Design review of a minibinder against GrpE

The target is the bacterial protein GrpE: MSNKEQEEILENSENEVLEEDQTEISETESSEVSDEDVKDEKELRIEELESELAVAKDSVLRKAAELENVRKRVQKERFQLREQVKAEALQDFLPLNDDLLRTLDASKDSAVDENFLAGVEMVSSKFEDILAKHGIEKIDEINVPFDVNLHDALLRQPAPDEKTPSDTVLQVLERGYRMGEKVIKHAKVIVSQ

The starting binder is: SEIERLTIELMPLNLELMRLLQKLKDSGGLDDDALAELVRVRERLKPLAAALKAAVAEARRNQ

Modelled complex:
Amino acid sequence: MSNKEQEEILENSENEVLEEDQTEISETESSEVSDEDVKDEKELRIEELESELAVAKDSVLRKAAELENVRKRVQKERFQLREQVKAEALQDFLPLNDDLLRTLDASKDSAVDENFLAGVEMVSSKFEDILAKHGIEKIDEINVPFDVNLHDALLRQPAPDEKTPSDTVLQVLERGYRMGEKVIKHAKVIVSQ
Amino acid sequence: SEIERLTIELMPLNLELMRLLQKLKDSGGLDDDALAELVRVRERLKPLAAALKAAVAEARRNQ
């Protein structure tokens, strides 16, 4: 019985309806019944609060999981946006640099100063080294299967021999470029029929 | 020649792209100022790219 009296000392902080009061005439005899009724009411309230706490804890856990998923998505989206900006900035420059070097290299005209051409080639080579450090790769392989994600077939030719399957890249007319899985420029190719 | 003149204008932009790419690699890719400069370099490249493409096409026709 001793542990029950502890409640009458502390239960003034619990939910009480403000009217109540008949308790004093019943305090002598019906106080045990009153105590039992109050205890049952407190036990029901405790169970309600425990249920509400469990619901609230579950809600917090779900929201934390949602926040972590949002955080991961934002980080992925930021990375993808950064790569997109780089790809867009390079999109016009890479094929232009290729065309320039190809034209200068193909020119056997003495009008192109050999020292100037060598200087341009050296800067371009250094630029390609830096591109490789950023994961930018050329798409210029021949004798591989045509891949619509990497190549644009501009022309189809009969296979050079029976050993070459159809839809094989025979020649690369313009190099492509990719950065990881993102294709900056598709290679323009001739494929086998 | 026109191709040489345009190449001389191209070289500073190429060097600026190289510097900006190195800066982005050193920063782990989170340098918003370098990304904005890349966009500005692209805009300066557009008219030069068009002019150089035309000059190359002209040179090929005369060979």

All structures and binding outcomes here are computed predictions, not experimental measurements.

The first round puts tyrosine in place of Leu52, on the binder's second helix, and scores above the starting design. The ring keeps leucine's contacts with target Leu96 and Leu100 and also reaches target Asp99, so it may suit this border between nonpolar and charged surface. Elsewhere, binder Asp32 gains a salt bridge to target Arg78, while binder Glu4 loosens against target Phe116. This variant becomes the current lead.

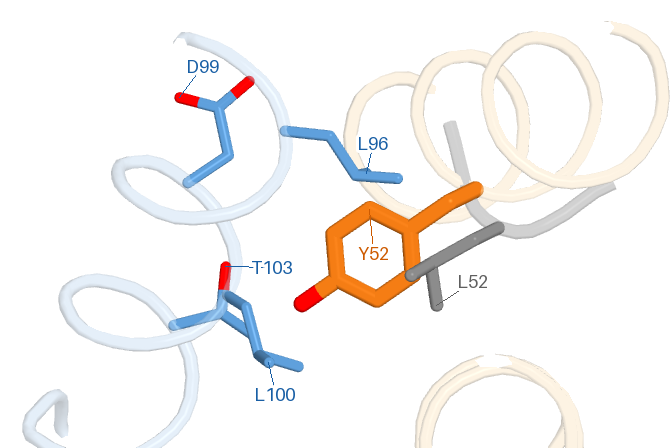
Tyrosine (orange) in place of binder Leu52 (gray), with target Leu96, Asp99, Leu100 and Thr103 in blue. These views use one predicted model apiece and draw its polar contacts as dashes; only those that persist from model to model count as bonds in the text.

Round two combines alanine in place of Leu10, on the first helix, with methionine in place of Leu35, on the second, and is strongly disfavored by the calculation. The leucines cover target Leu96 and target Arg82 and Val85, respectively, and the variant yields no reliable complex. Lost nonpolar coverage at position 10 is a plausible cause, but neither replacement is tested alone.

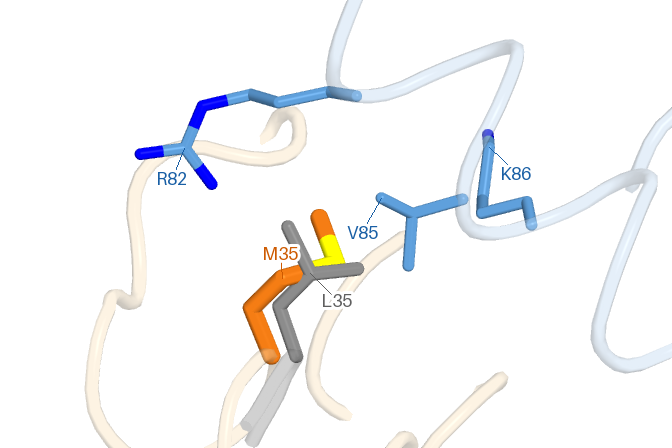
Methionine in place of binder Leu35, beside target Arg82, Val85 and Lys86.

Arginine in place of Glu4, early in the first helix, is predicted to be beneficial. Glutamate only grazes target Val112 and Phe116, whereas arginine lies against both and against target Ala111, whose backbone it hydrogen-bonds. Greater reach and the ability to donate hydrogen bonds probably explain the gain. Binder Ser1 also engages target Asp109, although the first round's new contacts with target Arg78 and Asp99 disappear. The current lead now carries Arg4 and Tyr52.

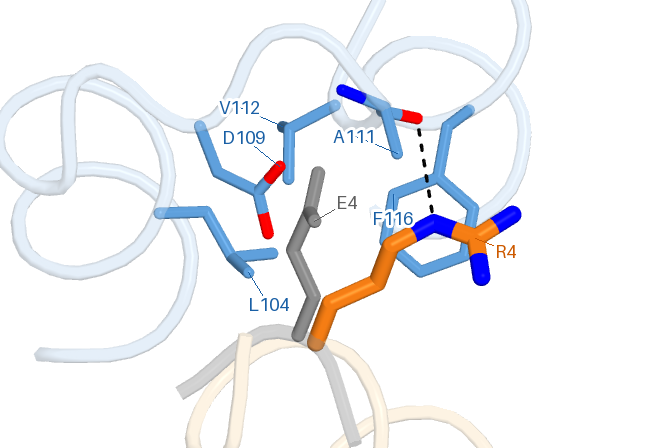
Arginine in place of binder Glu4, with target Asp109, Ala111, Val112 and Phe116.

Arginine in place of Lys25, late in the first helix, together with phenylalanine in place of Leu35, scores below the current lead. Arginine touches target Lys133 and His134 but lacks lysine's hydrogen bond to the Lys133 backbone. Phenylalanine keeps target Arg82 and loses Val85. Either loss could matter, as could reduced packing at binder positions 4, 7 and 10, and new polar contacts elsewhere apparently do not compensate.

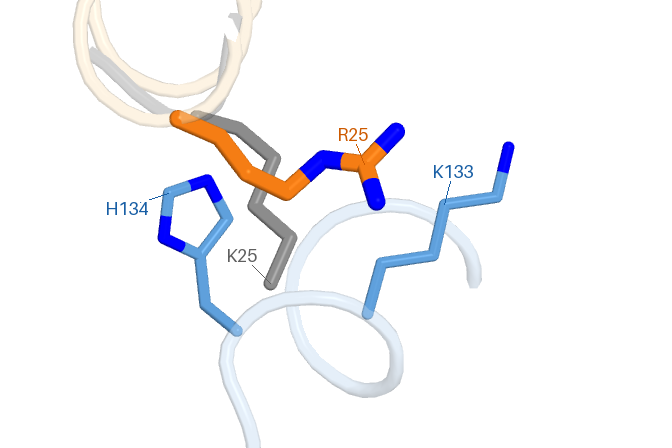
Arginine in place of binder Lys25, near target Lys133 and His134.

Round five, with tryptophan in place of Gly29 in the connecting loop and tyrosine in place of Arg42 on the second helix, is computed to be highly unfavorable. In the current lead, Gly29 just brushes target Arg82. Arg42 rests on target Glu88 and Ala89, hydrogen-bonds to the Glu88 backbone and forms a salt bridge with target Asp92. Tyrosine cannot supply that charge, and tryptophan may strain the loop, but there is no dependable model to inspect.

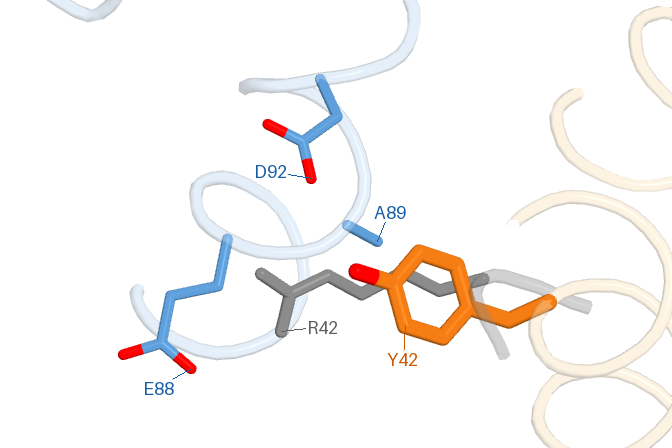
Tyrosine in place of binder Arg42, with target Glu88, Ala89 and Asp92.

Lysine in place of the loop's Leu30, paired with phenylalanine in place of Arg42, scores far below the current lead. The binder's placement becomes uncertain. Leu30 has only marginal contact with target Arg82, so losing arginine's polar bonds is the more visible explanation, though the loop replacement could be just as costly.

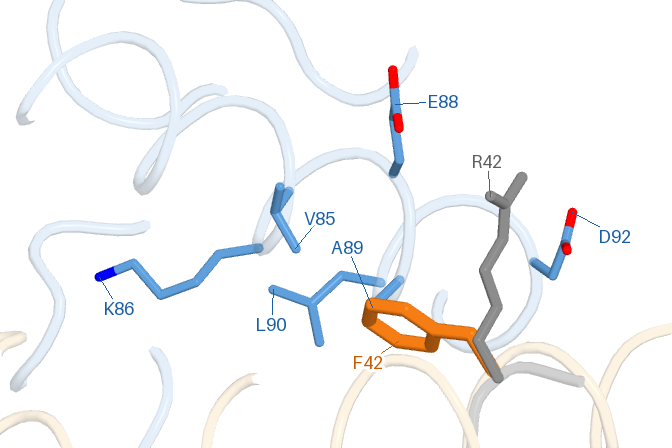
Phenylalanine in place of binder Arg42, overlaid on the earlier design's pose near target Glu88, Ala89 and Asp92.

Tyrosine in place of Leu17 on the first helix and tryptophan in place of Asp32 on the second are together predicted to be strongly deleterious. Leu17 sits against target Phe93 and Phe127, and Asp32 forms a salt bridge with target Arg82. Crowding the aromatic patch with a hydroxyl-bearing ring or removing the charge pair might explain why no credible complex emerges.

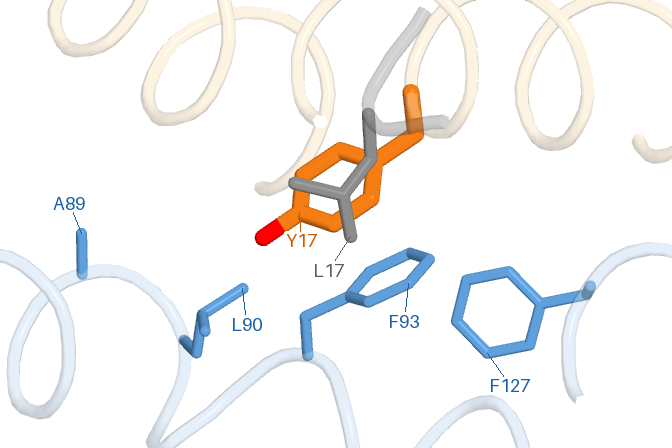
Tyrosine in place of binder Leu17, among target Ala89, Leu90, Phe93 and Phe127.

In round eight, phenylalanine in place of Ala49 on the second helix is predicted to be neutral. Both side chains contact target Leu96, and binder Leu10 loses its contact with target Leu100. The ring seems to be accommodated without finding a new partner, and the current lead keeps alanine.

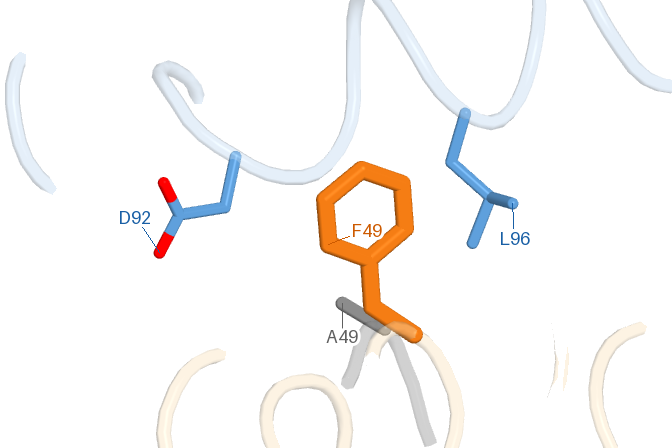
Phenylalanine in place of binder Ala49, beside target Asp92 and Leu96.

With tyrosine in place of Gly29 and proline in place of Arg42, the design is heavily disfavored by the calculation. Its bound arrangement is unresolved. Proline cannot reproduce arginine's bonds to target Glu88 and Asp92 and tends to break helices, while tyrosine may restrict the loop near target Arg82. Their effects cannot be separated.

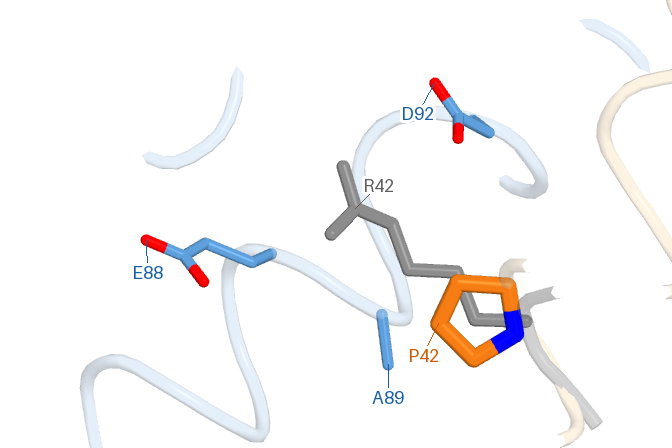
Proline in place of binder Arg42, superimposed on the earlier design's pose with target Glu88, Ala89 and Asp92.

Alanine in place of Arg42, on its own, is computed to be unfavorable. The contacts with target Glu88, Ala89 and Asp92 vanish, and the binder adopts a different pose with alanine against target Phe93. This isolated replacement suggests that arginine's polar bonds help align the binder on the target.

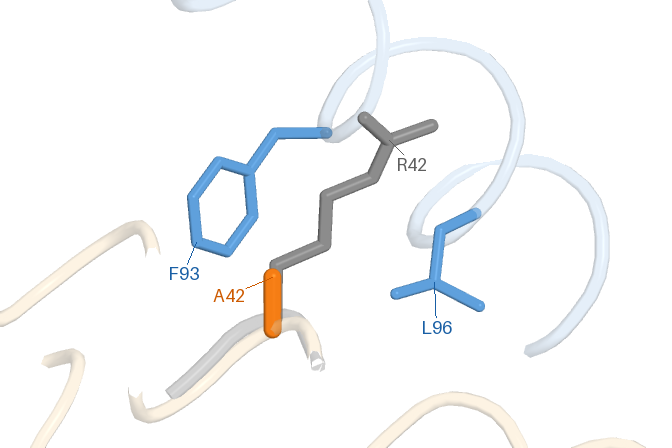
Alanine in place of binder Arg42, with the old binder laid onto the new pose near target Phe93 and Leu96.

Isoleucine in place of Leu35 scores about level with the current lead. It covers the same target residues, Arg82 and Val85, as expected from its similar size and nonpolar character. Binder Leu38 gains contact with target Val85, and binder Arg42 a salt bridge to target Glu88, without evident net benefit. Leucine stays.

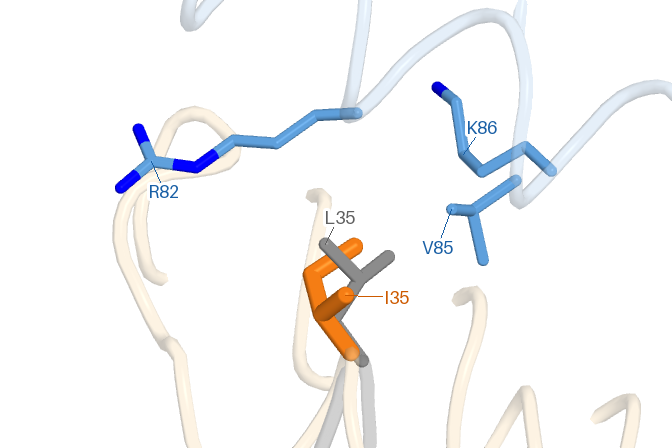
Isoleucine in place of binder Leu35, with target Arg82, Val85 and Lys86.

Round twelve puts tryptophan in place of Leu21 on the first helix and is predicted to be severely deleterious. Leucine nestles among target Lys86, Leu90, Phe127, Ile130 and His134, with its backbone hydrogen-bonded to His134. The variant cannot be positioned reliably, probably because the indole is too large for this enclosed site.

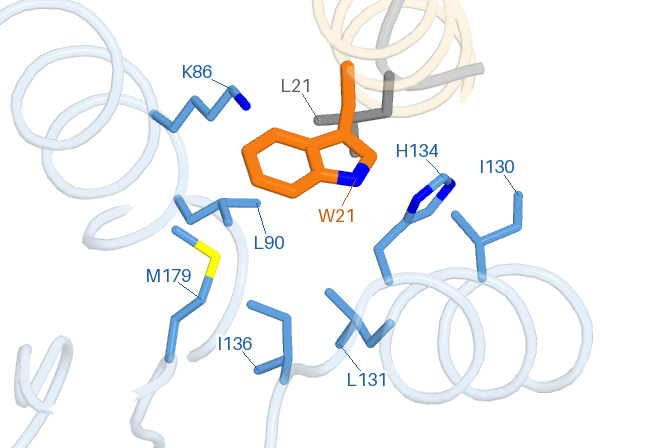
Tryptophan in place of binder Leu21, among target Lys86, Leu90, Ile130 and His134.

Arginine in place of Leu30 scores far below the current lead. No trustworthy complex results, which leucine's faint contact with target Arg82 does not explain. A positive charge might repel Arg82, or leucine might support the binder's own loop. Either reading also fits the lysine variant in round six, so that result cannot be assigned to position 42 alone.

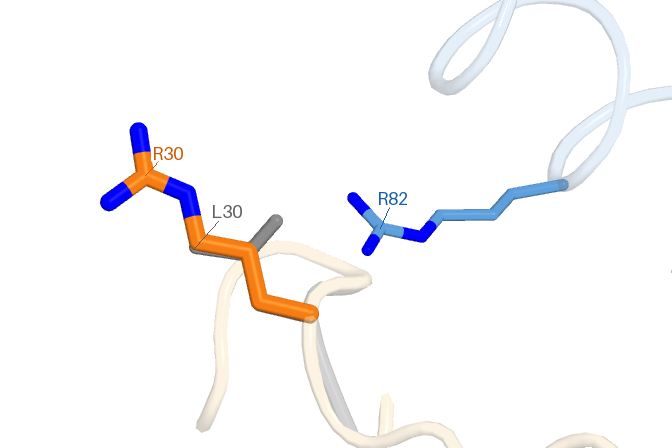
Arginine in place of binder Leu30, near target Arg82.

Phenylalanine in place of Leu24, on the first helix, is strongly disfavored by the calculation. Leucine only skims target Lys86 and His134, and the variant has no well-defined placement, so contacts offer little explanation. The ring may crowd the interface or disturb packing between the binder's helices.

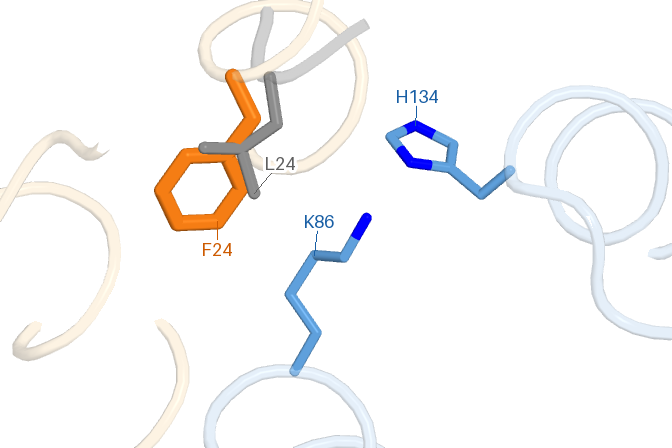
Phenylalanine in place of binder Leu24, beside target Lys86 and His134.

On the second helix, phenylalanine in place of Leu35 plus histidine in place of Leu38 is computed to be very unfavorable. Leu35 meets target Arg82 and Val85, Leu38 meets target Lys86 and Ala89, and their replacements give no convincing complex. Phe35 still allows one in round four, which casts suspicion on the polar histidine without isolating it.

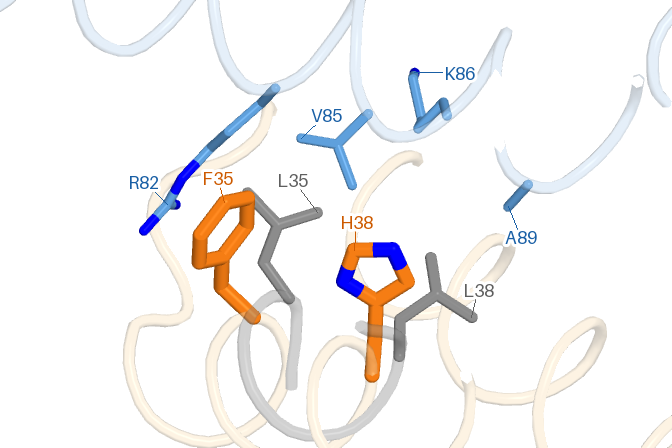
Phenylalanine and histidine in place of binder Leu35 and Leu38, with target Arg82, Val85, Lys86 and Ala89.

Phenylalanine in place of Asn14 on the first helix, with tyrosine in place of Lys53 on the second, is strongly favored by the calculation. Asparagine contacts target Phe93 and Val123, whereas phenylalanine leaves Val123 and spans target Phe93, Leu96, Asn97, Leu100 and Phe127, a largely nonpolar patch that should suit a ring better than an amide. Lys53 has no stable partner, but tyrosine lies on target Leu96 and hydrogen-bonds to target Asp99. Binder Tyr52 gains a hydrogen bond to target Thr103, and binder Leu13 and Leu45 add packing while binder Thr7 and Leu10 lose some. Both replacements are carried forward, with their separate contributions unknown.

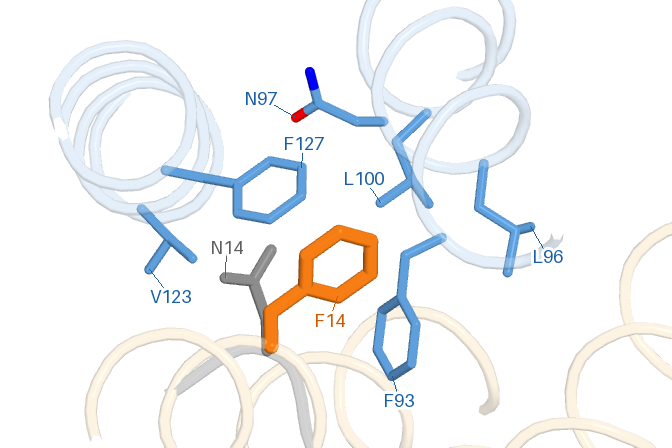
Phenylalanine in place of binder Asn14, among target Phe93, Leu96, Asn97, Leu100, Val123 and Phe127.

The best design overall carries Arg4, Phe14, Tyr52 and Tyr53, has a confidently predicted interface and scores far above the start: SEIRRLTIELMPLFLELMRLLQKLKDSGGLDDDALAELVRVRERLKPLAAAYYAAVAEARRNQ

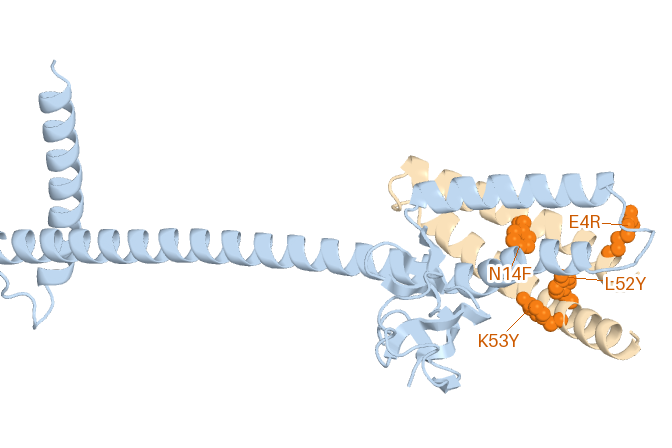
The whole final complex, with the target pale blue, the binder pale orange and side chains that differ from the start as orange spheres.

The predictions favor a binder that covers GrpE's nonpolar surface around Phe93, Leu96, Leu100, Val123, Phe127 and Ile130. Binder Phe14 sits centrally, supported by Leu10, Met11, Leu17, Met18, Leu21 and Leu45. Beside this core, the calculations prefer tyrosines at binder positions 52 and 53, which combine packing with hydrogen bonds to target Thr103 and Asp99, although Tyr53 and Phe14 are supported only as a pair. Long hydrogen-bond donors suit the edges: binder Arg4 at the target's Ala111 backbone, binder Arg42 at target Glu88 and Asp92 and, less certainly, binder Lys25 at target Lys133.

Isoleucine at binder position 35 and phenylalanine at 49 are tolerated without predicted gain. Single replacements argue against tryptophan at 21, phenylalanine at 24, arginine at 30 and alanine at 42, so even leucines that hardly meet the target are worth keeping. Paired replacements give less specific warnings against shrinking binder Leu10 or putting rings at binder positions 17, 29, 32, 35, 38 and 42.